Researcher: The target is a TOBE domain-containing protein from Hydrogenimonas sp.

Target sequence: MNRIPATLTRIETFEGVSQLFFDADGTSLTMVGLELPKGAKVGATVTLGIKATHIIPARDIPEEMAISNALPVHIETIEKGHILSVVILRFDEIPLEAIVPADIFESLGLQENEKGYALFQASELSILEILP

Starting binder: SEEEEFERLVQTAIRKMGIITGFRKEIRKLVNALVKELKEQGKTYEEILNTLDKIIITLIILDNQ

In silico complex, binder last:
């Protein structure tokens, strides 16, 4: 589970469904959920979680795709696997681990130290903890 | 060499399983023992890697439930 520190900036609730918005080092992130964690309020410092298998590394943000979240990253390390590769991305000072199909990732032509994005859906982002 | 590439791929498999499960040290010990056992059974490097890939994919499926 990747861990991203963030600040809760907005909460929108409708009929038992909530959408939460966060600031992570100047990048806006969003999640959807059913029940607010205890202590979730605007201004709260949180640790967000995203699974390595749910991160989609990309060269660019798609113009015509409903992508909820995009973190600007550098490609730090590409560890080519047999079927699945481990790609280490860097968001500011935070390392993120992605597990992606090796051939598909290679086809992007992204090299170590190049800029890109970590894409993921709002439904795949979660609050791991809320700091006091 | 073929052996060096095999060992690199085993380490990558261990890393993936550790990332998915969160049990990095335990996974390393178990996978090293499994690879040793499969070698002793006469499995080829490709057969061993295919076994590790099946385990990784199974762990992803279970993690997503």
């Amino acid at each position: 589970m990747n861990r991203i520190p963030a600040t809760l900036t907005r909460i929108e609730t409708f009929e038992g469904v909530s959408q939460l918005f966060f600031d992570a080092d100047g990048t806006s992130l969003t999640m959807v959920g059913l029940e607010l964690p205890k202590g979730a309020k605007v201004g709260a410092t949180v640790t967000l979680g995203i699974k390595a298998t749910h991160i989609i590394p990309a060269r660019d943000i798609p113009e015509e795709m409903a992508i909820s979240n995009a973190l600007p990253v550098h490609i730090e390390t590409i560890e080519k696997g047999h079927i699945l590769s481990v790609v280490i991305l860097r968001f500011d000072e935070i390392p993120l681990e992605a597990i992606v199909p090796a051939d598909i990732f290679e086809s992007l032509g992204l090299q170590e130290n190049e800029k890109g994005y970590a894409l993921f859906q709002a439904s795949e982002l979660s609050i791991l903890e809320i700091l006091p | 060499s073929e052996e060096e590439e095999f060992e690199r791929l085993v380490q990558t498999a261990i890393r993936k399983m550790g990332i998915i499960t969160g049990f990095r040290k335990e996974i390393r010990k178990l996978v090293n023992a499994l690879v040793k056992e499969l070698k002793e059974q006469g499995k080829t490097y490709e057969e061993i890697l295919n076994t590790l890939d099946k385990i990784i994919i199974t762990l992803i499926i279970l993690d997503n439930q």

Nothing here is measured: every structure and every effect on binding is a model's prediction.

The first round is T12V in the binder's first helix. T12 only grazes target E79, K80, G81 and V86. What happens?

Modeller: It comes out ahead in the prediction and becomes the working design. Valine keeps those light contacts and adds target L84. Replacing a hydroxyl with a methyl probably suits the nonpolar neighbours.

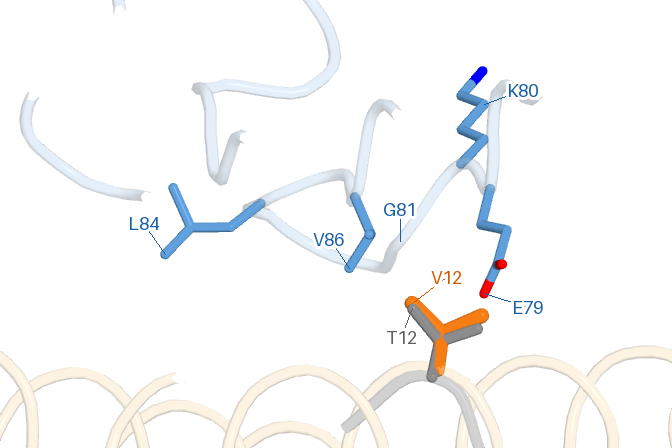
T12V near target G81, L84 and V86, with the old side chain gray, the new one orange and target residues blue. The close-ups each come from a single predicted structure, whose polar contacts are dashed; the text goes by what most predictions agree on, which may be fewer bonds.

Researcher: What about L9K? Binder L9 rests against target G81 and H82.

Modeller: The prediction puts it behind, so leucine stays. The model cannot place this variant reliably; lysine may cover that loop less well here.

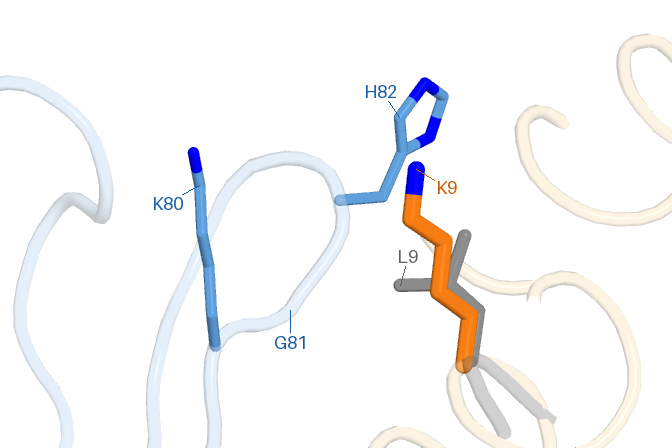
L9K beside target K80, G81 and H82.

Researcher: Next is R15F. The arginine forms salt bridges with target E79 and E97 and touches V86.

Modeller: It comes out behind. Phenylalanine lies against target E79, V86 and I88, but cannot pair with the acids, which probably explains the setback. Binder E46 and L49 also lose contact with target H82.

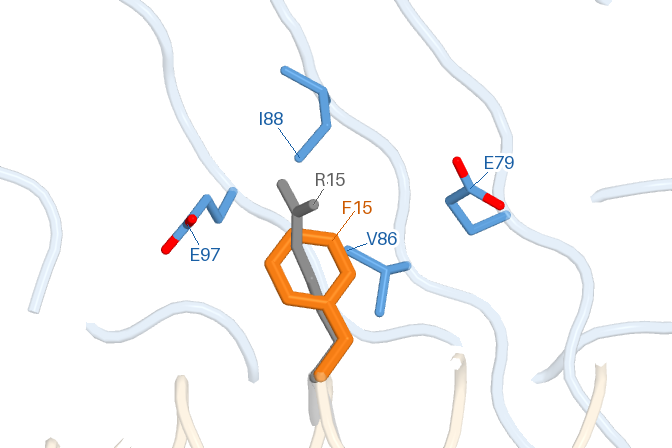
R15F among target E79, V86, I88 and E97.

Researcher: And D53T+I60T, in the third helix? Binder D53 hydrogen-bonds to target H82 and presses against it and I83, while I60 touches target T53.

Modeller: The pair falls far behind in the prediction. There is no dependable pose, and the two mutations' effects cannot be separated.

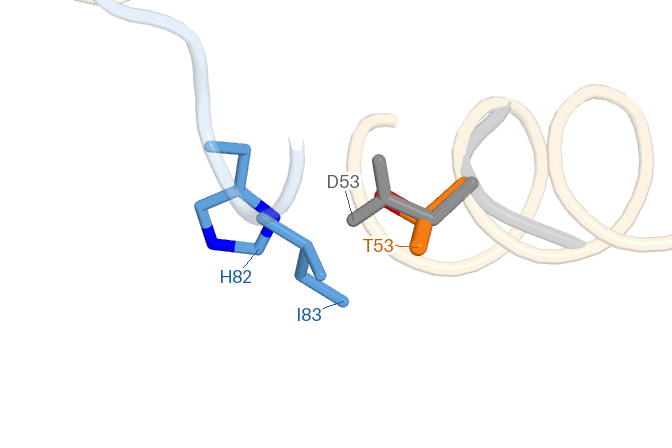
D53T near target H82 and I83, overlaid on the earlier design's pose.

Researcher: How does R8Y+I60V fare? R8 hydrogen-bonds to the backbone of target K80, and I60 meets target T53.

Modeller: Far behind, with the binder's placement uncertain. Tyrosine may be unable to replace arginine's bond, or valine may be too short to preserve the packing.

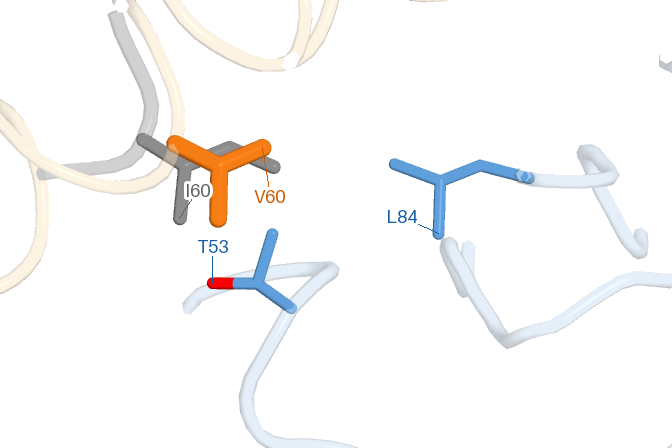
I60V with target T53 and L84.

Researcher: Then L49R+I60R, replacing the residues that lean on target H82 and T53, respectively?

Modeller: This also comes out far behind, without a trustworthy pose. Two long, charged side chains may fit poorly where hydrophobic ones sat. All three pairs altering binder I60 fare badly, which suggests it matters without isolating it.

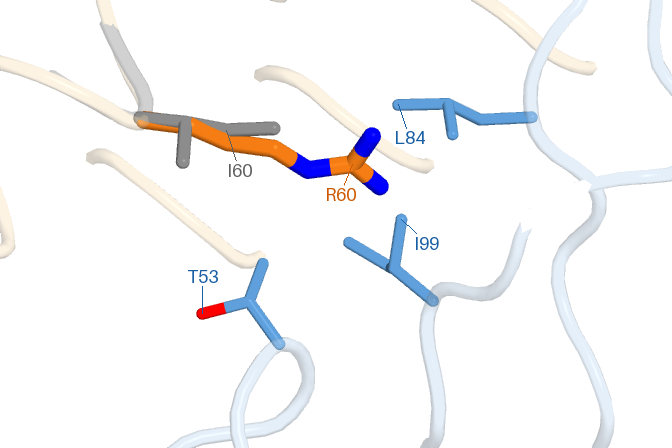
I60R near target T53, L84 and I99, overlaid on the earlier design's pose.

Researcher: Consider I19L+R24T. I19 sits against target V86, E97 and I99, and R24, in the second helix, forms a salt bridge with that E97.

Modeller: The prediction places it behind, and the geometry is unresolved. Threonine cannot form the bridge and leucine branches differently from isoleucine, so either could contribute.

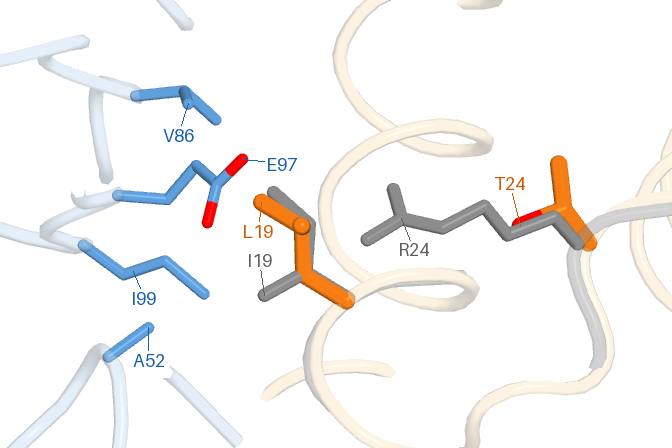
I19L+R24T with target A52, V86, E97 and I99.

Researcher: What of V12Q+L49I? V12 brushes target E79, K80, G81, L84 and V86, and L49 lies against target H82.

Modeller: It comes out behind, so the working design still carries only T12V. No pose is convincing. Glutamine may be too long and polar for valine's spot, though isoleucine could also be responsible.

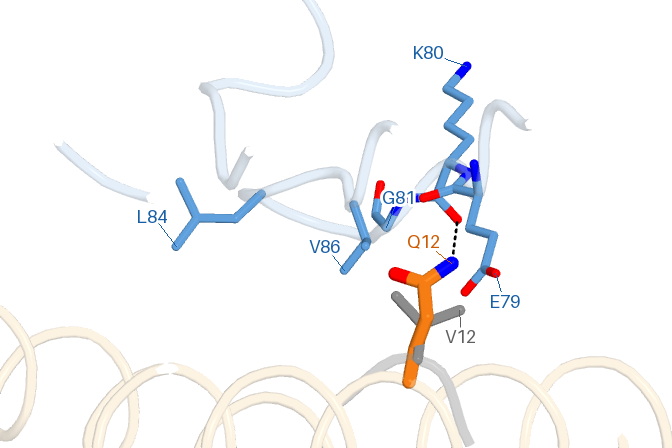
V12Q near target G81, L84 and V86.

Researcher: Now D53N, at the aspartate that bonds to target H82 and touches I83.

Modeller: It comes out about level and is not kept. Asparagine preserves those contacts, suggesting that shape and hydrogen bonding count more than charge. Binder K16 gains a bond to the backbone of target H82, while binder E46 loses its bond to that histidine.

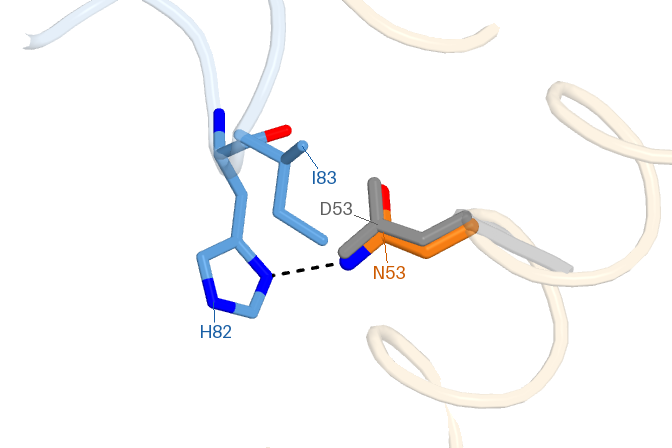
D53N beside target H82 and I83.

Researcher: And I56F? The isoleucine just skims target L84.

Modeller: That lands behind in the prediction. The ring may be too bulky for the space, but with no reliable pose, contacts cannot confirm it.

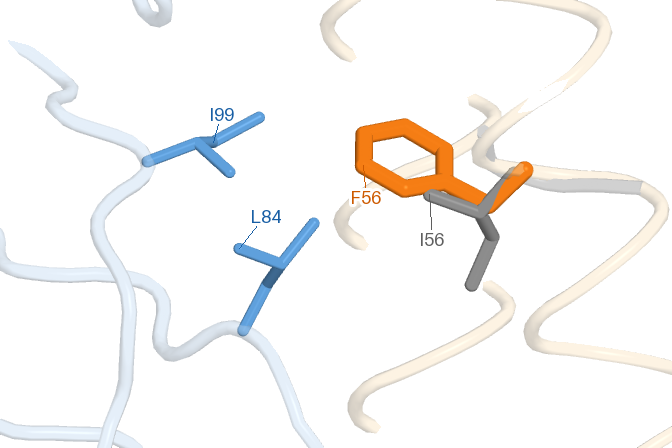
I56F near target L84 and I99.

Researcher: What does D53A do, given aspartate's contacts with target H82 and I83?

Modeller: It comes out far behind, and the model cannot settle on a placement. Alanine is smaller and has no side-chain group for hydrogen bonding. As a single mutation, it points to this position as an anchor.

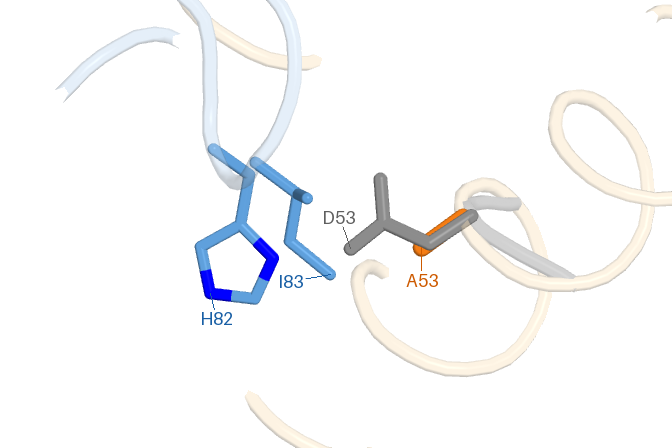
D53A by target H82 and I83, overlaid on the earlier design's pose.

Researcher: And D53Q, replacing that same partner of target H82 and I83?

Modeller: It ends up behind. Glutamine still touches target I83 but misses H82, as binder E46 and L49 now do too. It has asparagine's amide with one more carbon, so the bond seems to need a precise reach.

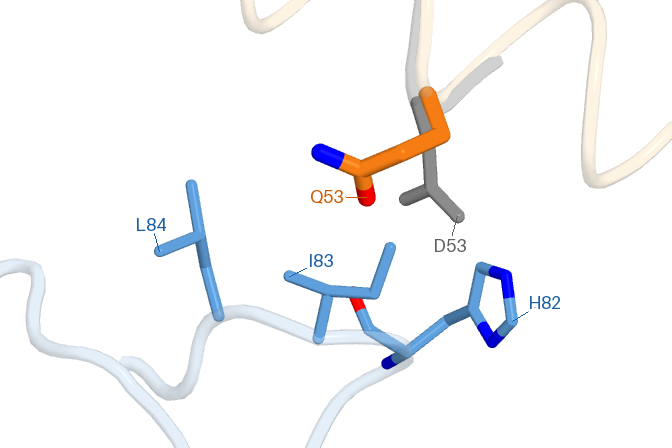
D53Q with target H82, I83 and L84.

Researcher: Next, L49H, where leucine lies against target H82.

Modeller: The prediction has it roughly even, and leucine stays. Histidine touches the same residue, so its ring apparently offers a comparable surface.

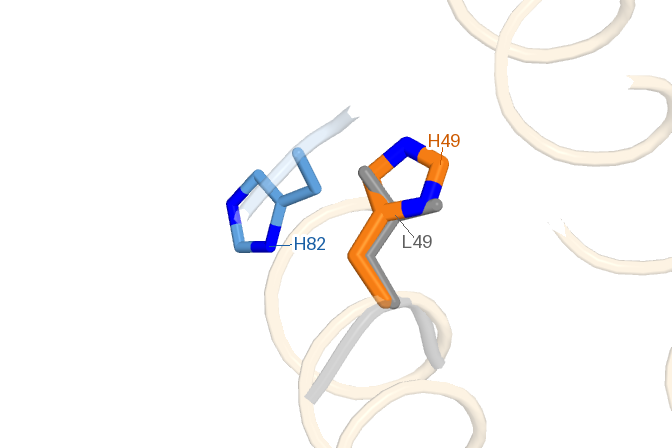
L49H beside target H82.

Researcher: How about L9G+R24Q? L9 covers target G81 and H82, and R24 pairs with target E97.

Modeller: They come out far behind, with no credible pose. Glycine removes a packing side chain and tends to loosen helices, while glutamine removes the charge. Their shares are unknown.

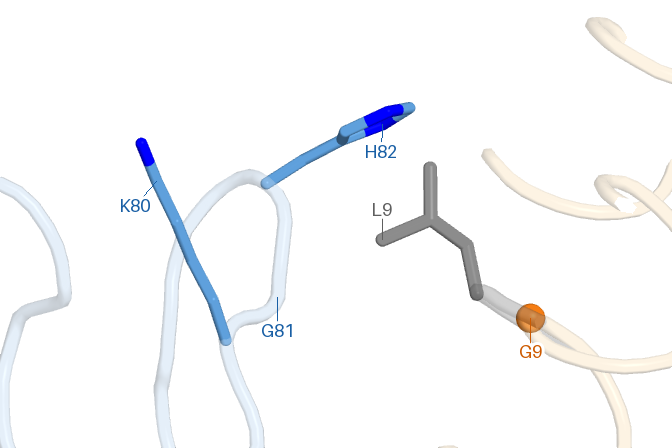
L9G near target K80, G81 and H82.

Researcher: Then K16I. The lysine hydrogen-bonds to the backbone of target L84 and lies across L84, V86 and I99.

Modeller: This comes out ahead in the prediction, joining T12V in the working design. Isoleucine gives up the bond but touches the same three residues, and binder I57 gains contact with target I83. That greasy patch probably prefers a hydrocarbon side chain to a partly buried charge.

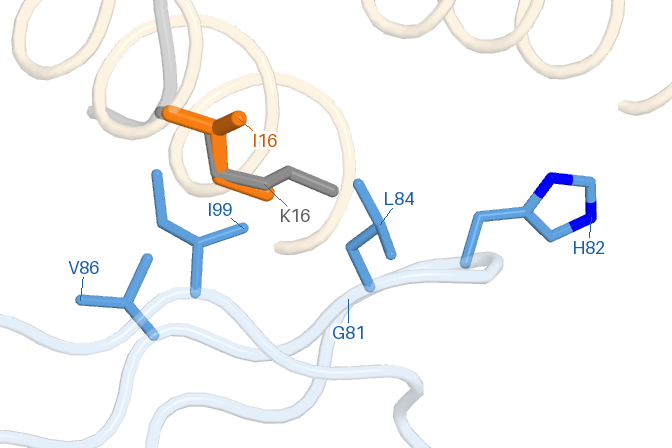
K16I with target L84, V86 and I99.

Researcher: What about E46S? The glutamate hydrogen-bonds to target H82.

Modeller: It finishes about level and is not adopted. Serine makes no lasting contact with the target, so this bond looks dispensable, unlike the one from binder position 53.

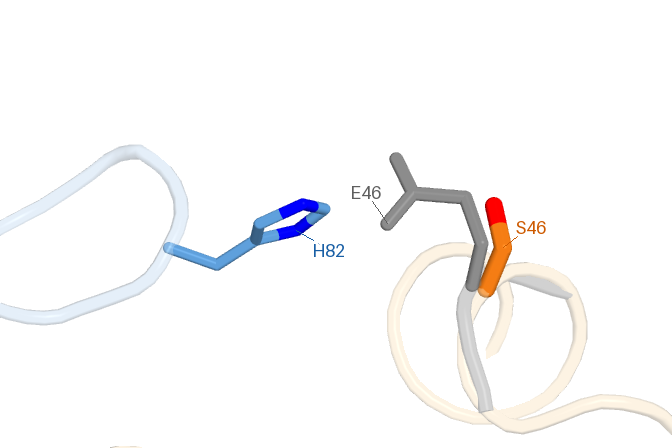
E46S near target H82.

Researcher: Now L9K+R24E. In this working design, L9 touches target G81 and R24 bridges to target E97.

Modeller: The two come out about even with it and are not kept. Lysine rests against target H82, while glutamate has no stable target partner. Contact with target E79 passes from binder R15 to V12. The contacts don't explain why L9K is tolerated now; K16I or R24E may matter. The R24 bridge appears optional here.

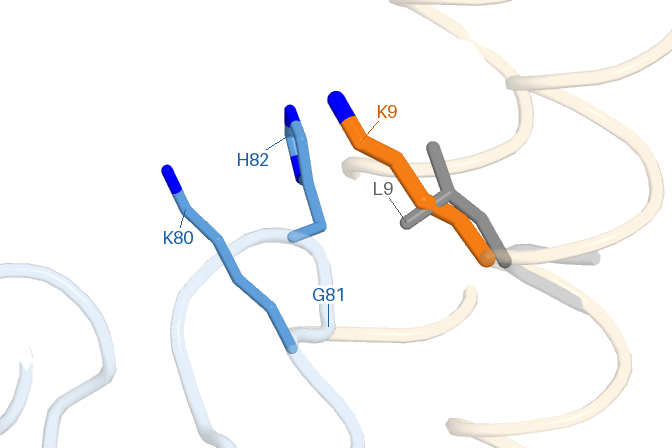
L9K alongside target K80, G81 and H82.

Researcher: And R8K+I20M? R8 bonds to the backbone of target K80, and I20 sits against target I99.

Modeller: In the prediction they fall behind. Lysine holds no persistent contact, and methionine only brushes target I99. Binder V12 gains target E79, but binder N64 loses its hydrogen bond to target H54. Any of these losses could contribute.

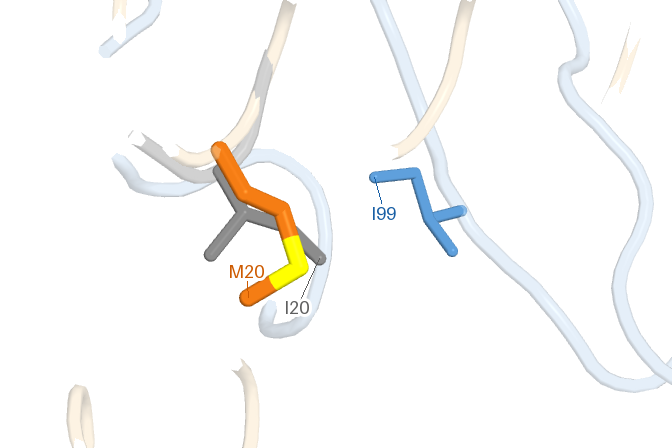
I20M beside target I99.

Researcher: What happens with L30E+I61E, in the second and third helices? Neither old residue is in regular contact with the target.

Modeller: The pair comes out ahead and enters the working design. Neither glutamate engages the target consistently, so contacts don't explain the gain, and neither can be credited alone.

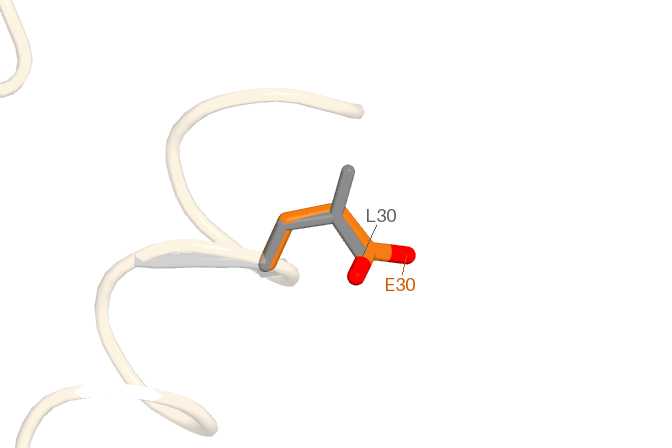
L30E, with no target residue close enough to be drawn.

Researcher: Which design is best overall?

Modeller: T12V+K16I+L30E+I61E, which comes out far ahead of the start in the prediction, with a confidently modelled interface.

Its sequence is: SEEEEFERLVQVAIRIMGIITGFRKEIRKEVNALVKELKEQGKTYEEILNTLDKIIITLIELDNQ

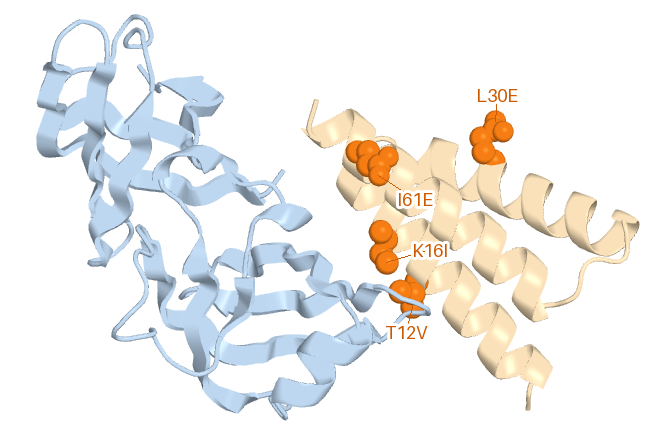
The final complex, with the target pale blue, the binder pale orange and side chains that differ from the start as orange spheres.

Researcher: So what does this target want from a binder?

Modeller: The predictions favor hydrophobic side chains over target L84, V86 and I99, supplied by binder I16, I19 and I20, with a small nonpolar V12 beside target G81. At target H82 they favor a short hydrogen-bonding residue, aspartate or asparagine at binder position 53, supported by leucine or histidine at 49.

They also favor keeping binder R15 opposite target E79. Binder R8 at the target's K80 backbone and I60 at target T53 look worth preserving, though both change only in pairs. Binder D63 and N64, never mutated, add polar bonds to target K51 and H54. The bonds from binder E46 and R24 seem less important.

The predictions argue against phenylalanine at binder 15 or 56, alanine or glutamine at 53, and a return to lysine at 16. Lysine at 9 depends on the rest of the design.